# Side-chain replacements in a minibinder against a rhodanese domain-containing protein

The target is a rhodanese domain-containing protein from Candidatus Pelagibacterales.

Target sequence: MSEIFNIPSEKIKDFLNDNSNSVVLDVRTEEEWNGVGRPDAESLNSKTLFISLLLGPDRKKNENFVKEFLDKKISKKDNVLIICRSGVRSMAAAKLLQEQGYKNLINISDGFEGNPATGEGWKKSNLPCK

Starting binder sequence: DREEEILEKILEKARELFRSKNYDKLLEAILEFDYYAENSENSKKGILKEMYIELYNMLQEIMK

A model of the two together, with the target as the first chain:
């Protein structure tokens, strides 16, 4: 199996500039997208996908997560950068997609809102948001 | 501090699951930790940093 790489938000702009066949997958809840904000990878000449790994305030498993991602028809050769709040849910999502044969999975290790161990997060890293 | 006690119990559960290589349950425990840590006060960032480092290292081992 391919290794899942971790990159912090401060390196995302350079990564997307160097890797044109990339998408950003936000696996947070709908409440987080609407209440906290959203990454805007389109302003970085990429694409943002929004598919919750866990649903609602009680974080129930989205049993359709894999099906919803496969329906987006992302090439297995593309880089999939996965983001959540802190970098934890996104690693779980990466494992599920790795089991589906995706080989270029990247975890955004400090997430959208940051993690004391891994960094400040997309929102505080001078990256476009919407 | 009840939230800190909850986080410490989850961390100890994660240590046991890591030692036994029960990685599916370990991942669930790490997700549970992250959920409870989400609303922790800023005054606890130092304690949380060390807990997150430990759990993140376990998570990286799962993904090998």
């Amino acid at each position: 199996m391919s290794e899942i790489f971790n990159i912090p938000s401060e390196k995302i702009k350079d990564f997307l500039n160097d890797n044109s066949n990339s998408v950003v997958l936000d696996v947070r809840t709908e409440e987080e997208w609407n209440g906290v904000g959203r990454p805007d990878a389109e302003s970085l000449n990429s694409k943002t996908l929004f598919i919750s790994l866990l649903l609602g305030p009680d974080r129930k498993k989205n049993e359709n997560f894999v099906k919803e991602f496969l329906d987006k028809k992302i090439s297995k050769k593309d880089n999939v950068l996965i983001i959540c709040r802190s970098g934890v849910r996104s690693m779980a999502a990466a494992k599920l997609l790795q089991e589906q044969g995706y080989k270029n999975l990247i975890n955004i290790s400090d997430g959208f809102e940051g993690n004391p161990a891994t960094g400040e997060g997309w929102k505080k890293s001078n990256l476009p948001c919407k | 501090d009840r939230e800190e006690e909850i986080l410490e119990k989850i961390l100890e559960k994660a240590r046991e699951l890591f030692r036994s290589k029960n990685y599916d349950k370990l991942l669930e425990a790490i997700l549970e930790f992250d959920y409870y840590a989400e609303n922790s006060e800023n005054s606890k960032k130092g304690i949380l940093k060390e807990m997150y480092i430990e759990l993140y290292n376990m998570l990286q081992e799962i993904m090998k």

All structures and effects on binding are computed predictions, not measurements.

## L31F and Y52F

The first candidate makes two replacements in the starting binder, the initial working design. L31, on helix 2, rests against target V88, R89 and A92, while Y52, on helix 3, lies against target N115 and P116.

The candidate ranks worse and is dropped. F31 keeps the leucine's partners and adds target L54, and F52 keeps the tyrosine's. Farther along, binder I62 loses target K95 and binder M63 loses target I4. The larger ring at 31 may shift the helices, but the missing hydroxyl at 52 could also matter.

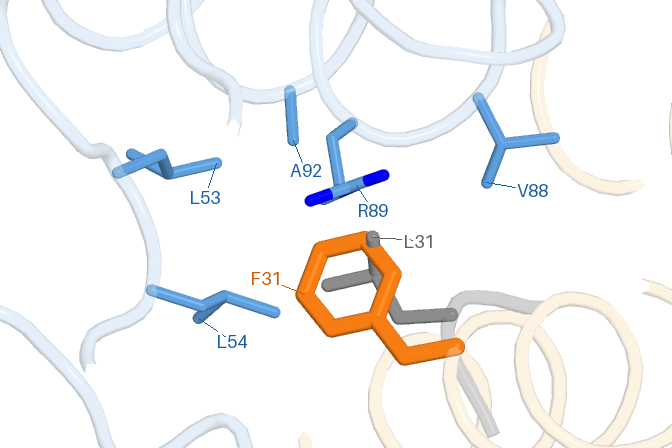
L31F beside target L54, V88, R89 and A92, with the old side chain gray, the new one orange and target residues blue. Here and below, any dashes link polar atoms that lie close in one sampled model; the text goes by what most predictions agree on, which may be fewer bonds.

## Y35D and E38Q

Binder Y35 hydrogen-bonds to the backbone of target P57 and leans on target R59. Binder E38 forms salt bridges with target R59 and R85, close to the like-charged target E32.

Computed binding goes down, so neither replacement is kept. D35 pairs with both arginines but gives up the backbone hydrogen bond, and Q38 merely touches R85. Moving the negative charge by a helical turn apparently fails to make up for these losses.

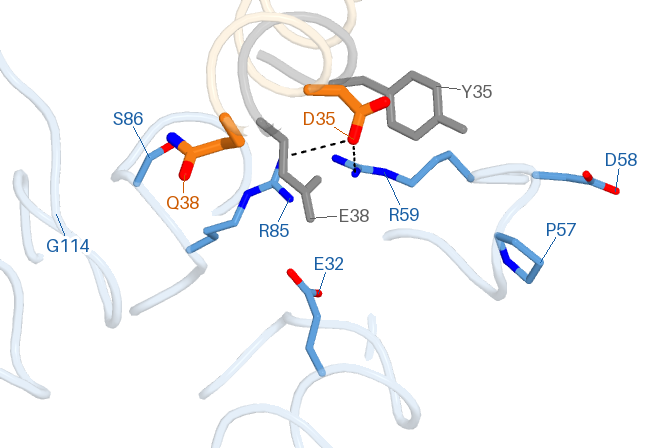
Y35D and E38Q with target E32, P57, R59 and R85.

## E38D and L59Q

This candidate shortens binder E38, the partner of target R59 and R85, and puts a polar amide at binder L59, which contacts target M91.

The pair is predicted to be harmless, and the working design stays as it is. D38 retains both salt bridges, and Q59 still meets M91. Charge therefore seems to matter more than length at position 38.

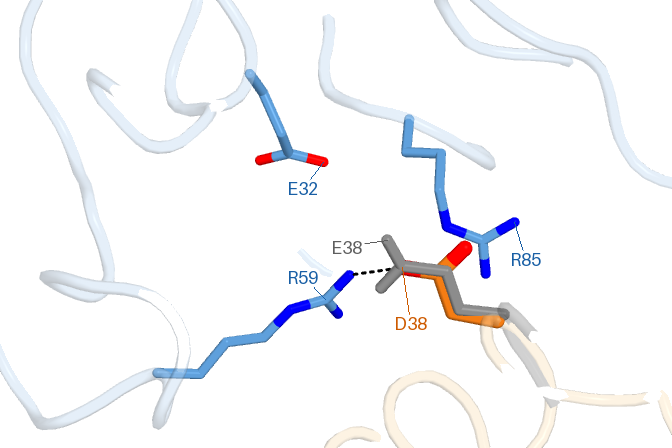
E38D with target E32, R59 and R85.

## L31A

Alanine replaces binder L31, which sits against target V88, R89 and A92.

The candidate ranks far lower, and leucine stays. A31 only grazes R89. Trimming the side chain to a methyl group probably leaves this face of the target helix poorly covered and reduces the burial of nonpolar surface.

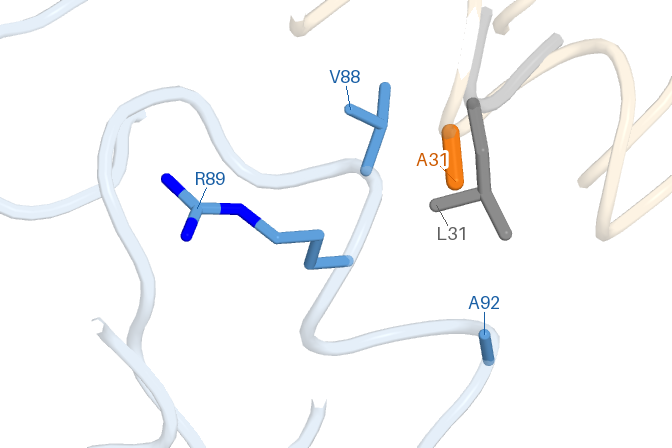
L31A facing target V88, R89 and A92.

## K49W

Binder K49, on helix 3, touches P116 in a target loop and here becomes tryptophan.

The replacement is predicted to impair binding severely and is discarded. W49 contacts target N115 and P116, while binder Y52 loses both and hydrogen-bonds to target R85. The bulky indole may be displacing the tyrosine from the loop.

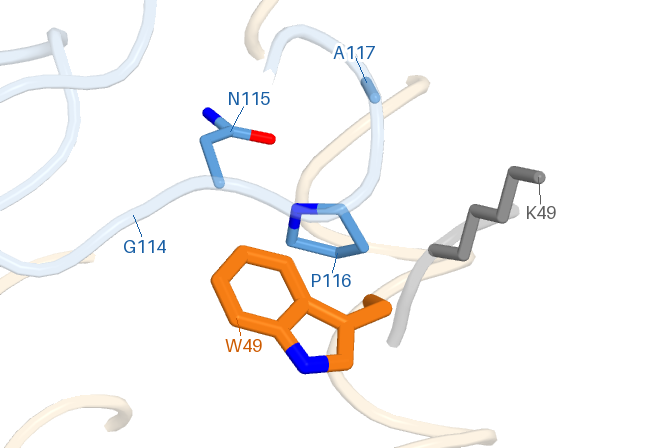
K49W beside target N115, P116 and A117.

## Y56G

Binder Y56, on helix 3, hydrogen-bonds to target N6 and lies against both N6 and target T118. Glycine removes the side chain altogether.

Computed binding goes up sharply, and Y56G enters the working design. G56 has no persistent contact with the target, so the contacts do not explain the gain. One possibility is that the tyrosine ring hinders the seating of helix 3, at a cost greater than its hydrogen bond repays.

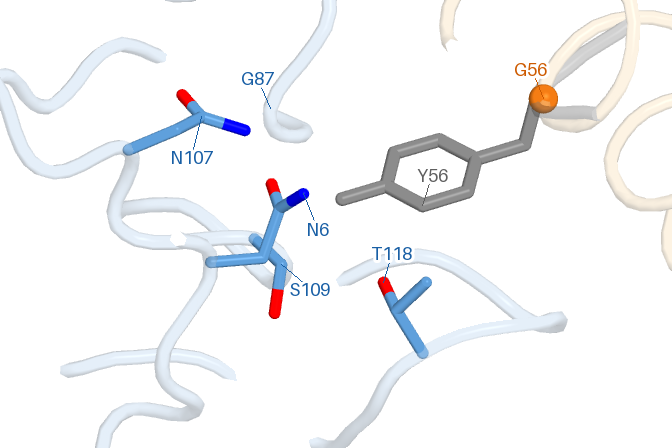
Y56G near target N6 and T118.

## I30L and L31I

Two neighbors on binder helix 2 swap identities. I30 only brushes target V88, whereas L31 covers target V88, R89 and A92.

The ranking is essentially unchanged, and the swap is not adopted. L30 remains marginal and I31 holds only R89, but binder L55 now reaches V88 and binder L59 meets target M91. Unlike alanine, isoleucine preserves aliphatic bulk, which may suffice when nearby residues share the packing.

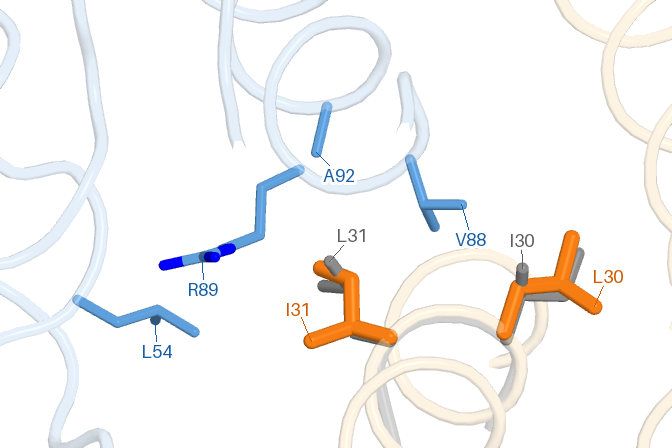
I30L and L31I with target V88, R89 and A92.

## I30T and D34W

Binder D34 makes a salt bridge and a backbone hydrogen bond with target R85, hydrogen-bonds to target S86 and touches target V88. It becomes tryptophan, while binder I30, at the fringe of V88, becomes threonine.

This candidate ranks far worse and is set aside. The binder cannot be placed reliably, so no new contacts can be described. Losing the aspartate's polar network to a large ring is a plausible cause, although I30T may contribute.

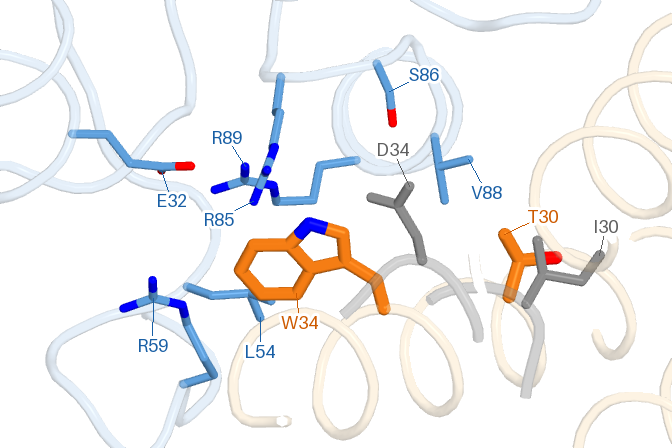
D34W and I30T with target R85, S86 and V88.

## E38Y

Tyrosine replaces binder E38, which bridges target R59 and R85.

The replacement is predicted to be harmful, and glutamate is retained. Y38 rests on R85 but forms no salt bridges. Together with the aspartate and glutamine candidates, this suggests that attraction to the arginines outweighs any repulsion from target E32.

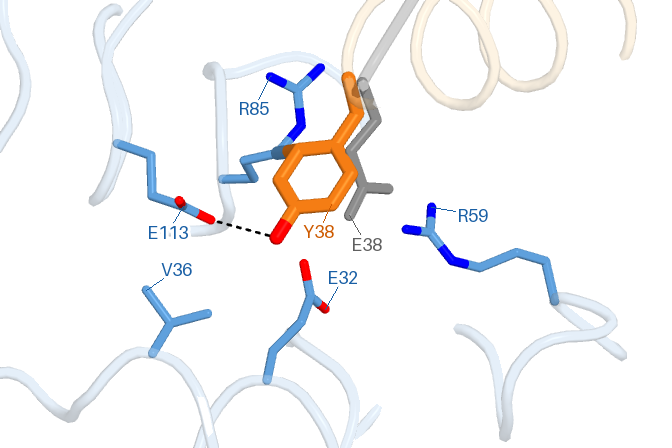
E38Y among target E32, R59 and R85.

## L48G and K49N

Both replacements lie on binder helix 3, where K49 contacts target P116 and L48 just skims it.

Computed binding falls steeply, and the working design is unchanged. The binder docks differently, with N49 against target T118 and G48 scarcely reaching target A117. Glycine and asparagine both favor helices less than the residues they replace, which may compound the loss of the proline contact.

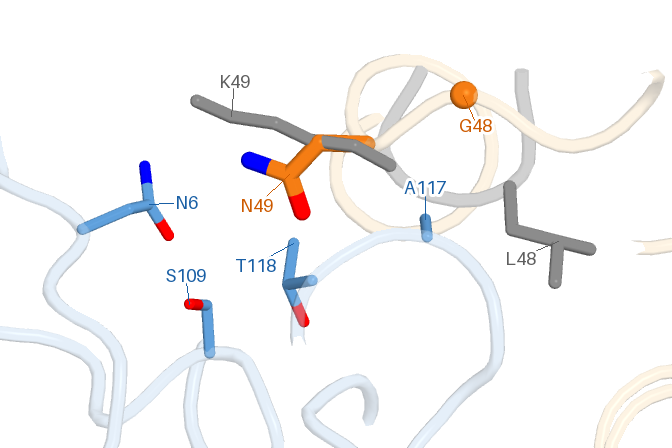
L48G and K49N near target A117 and T118, with the old binder laid onto the new pose.

## D34Q and L48M

A neutral amide replaces binder D34, the partner of target R85, S86 and V88. Methionine replaces binder L48, which lightly touches target P116.

The pair ranks far lower and is not kept. The binder's position is too uncertain to assign contacts. A second poor result without D34 points toward a need for this short acid, though neither candidate changes it alone.

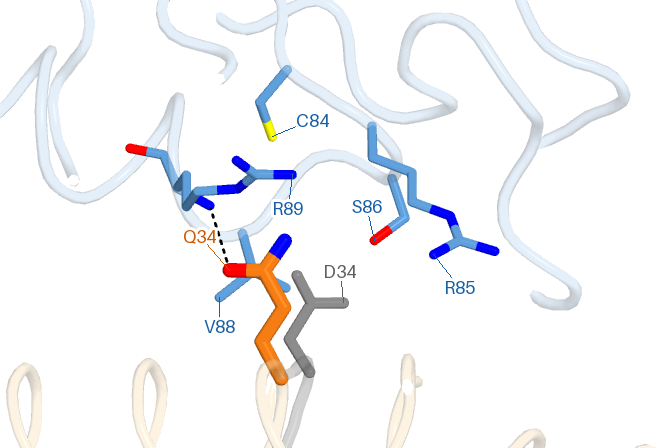
D34Q with target R85, S86 and V88.

## Y35H and M63V

Binder Y35 contacts target R59 and hydrogen-bonds to the backbone of target P57. Binder M63, near the end of helix 3, lies among target I4, M91 and K95.

Together the replacements are predicted to improve binding, and both join Y56G in the working design. H35 preserves the tyrosine's interactions. V63 keeps the methionine's partners and adds a backbone hydrogen bond with target Q98. Binder L59 also gains target V88 and M91, and binder Q60 hydrogen-bonds to the backbone of target I4. Smaller side chains may let helix 3 settle closer, but the benefit cannot be assigned to either replacement.

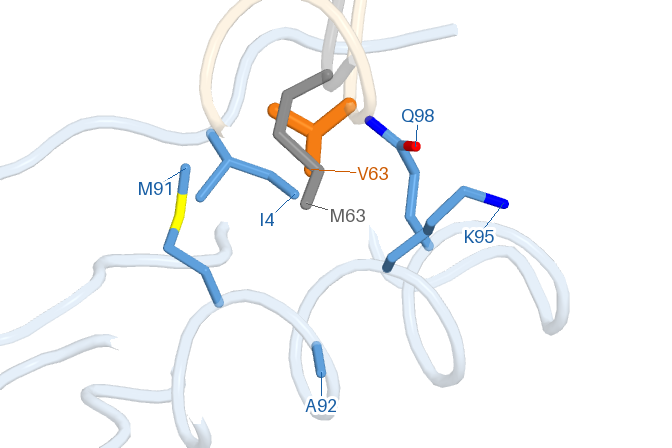
M63V with target I4, M91, K95 and Q98.

## K45L and Y52L

Leucine replaces both binder K45, at the edge of target P116, and binder Y52, which lies against target N115 and P116.

The candidate is predicted to be very harmful and is dropped. No dependable bound arrangement emerges. Leucine may be a poor substitute for a flat ring against proline, consistent with the displaced tyrosine in K49W, although the lost charge at 45 could also contribute.

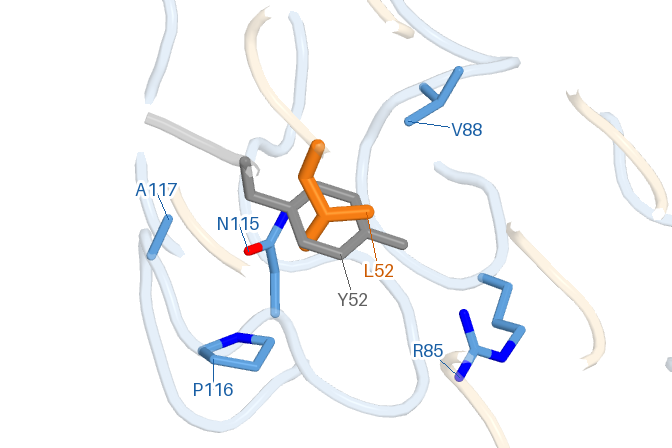
Y52L near target R85, N115 and P116.

## L27I and L55V

Binder L27 contacts target A92, while binder L55 has no lasting target partner. Both receive beta-branched side chains.

Computed binding stays about level, and both leucines remain in the working design. I27 meets target K95 instead, V55 stays unengaged, and binder L31 trades target V88 and A92 for target L54. This patch seems to accept more than one aliphatic packing arrangement.

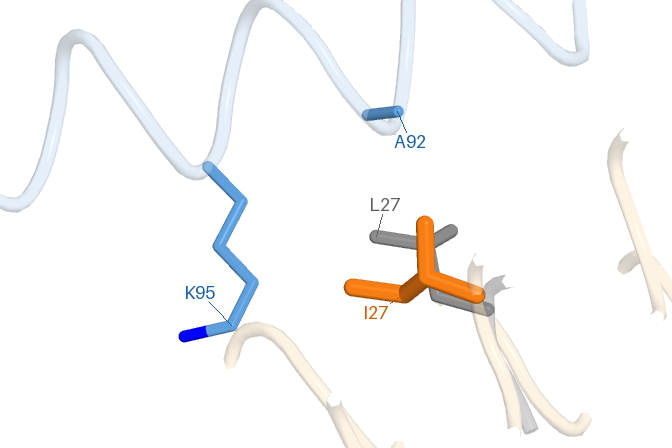
L27I beside target A92 and K95.

## E16D

Binder E16, on helix 1, makes no sustained contact with the target and is shortened to aspartate.

The candidate ranks about the same and is not carried forward. D16 is equally uninvolved, as expected for a charge-preserving replacement away from the interface.

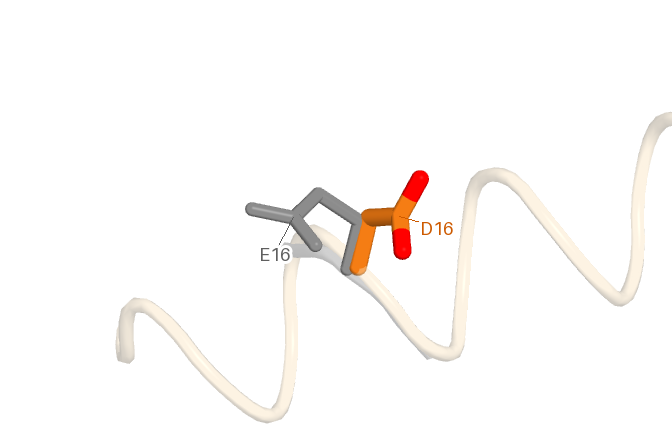
E16D, with no target residue close enough to be drawn.

## L31A and D34E

This candidate trims binder L31, which covers target V88, R89 and A92, and lengthens binder D34, which engages target R85, S86 and V88.

It ranks far worse and is rejected. The binder shifts to another pose, in which A31 just reaches target R59. E34 touches R85 and hydrogen-bonds to S86 but lacks the salt bridge. Because L31A alone already ranks far lower in the starting binder, the cost of the longer acid remains unclear.

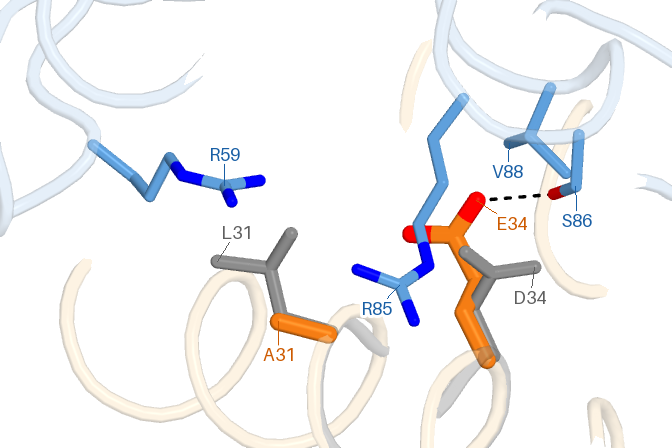
L31A and D34E with target R59, R85, S86 and V88, with the old binder laid onto the new pose.

## Y35H, Y56G and M63V combined

The best design overall carries Y35H, Y56G and M63V. It ranks far higher than the starting binder, and its interface is predicted with confidence.

Final binder sequence: DREEEILEKILEKARELFRSKNYDKLLEAILEFDHYAENSENSKKGILKEMYIELGNMLQEIVK

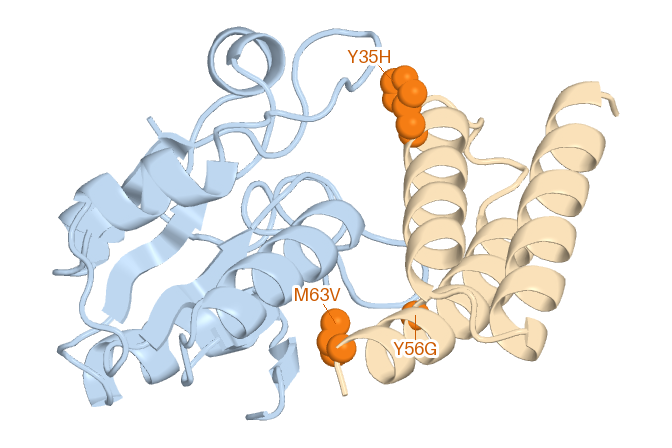
The whole final complex, with the target pale blue, the binder pale orange and side chains that differ from the start as orange spheres.

On binder helix 2, the predictions favor acids facing the target's arginines: aspartate at 34 for R85 and S86, and glutamate or aspartate at 38 for R59 and R85. Binder position 35 suits a hydrogen-bonding ring, histidine or tyrosine, directed at the backbone of target P57. Binder positions 27 and 31 suit leucine or isoleucine against the target helix bearing V88, R89 and A92.

On binder helix 3, they favor K49 and Y52 at the target loop around P116, and glycine over tyrosine at 56. Nonpolar binder residues L59, I62 and V63 cover the target surface around M91 and K95, while binder Q60 hydrogen-bonds to target I4 and N6.

The predictions argue against alanine at binder position 31, an uncharged residue at 38 and tryptophan at 49. Replacing binder D34 or Y52 also looks unfavorable, though that evidence comes only from paired replacements.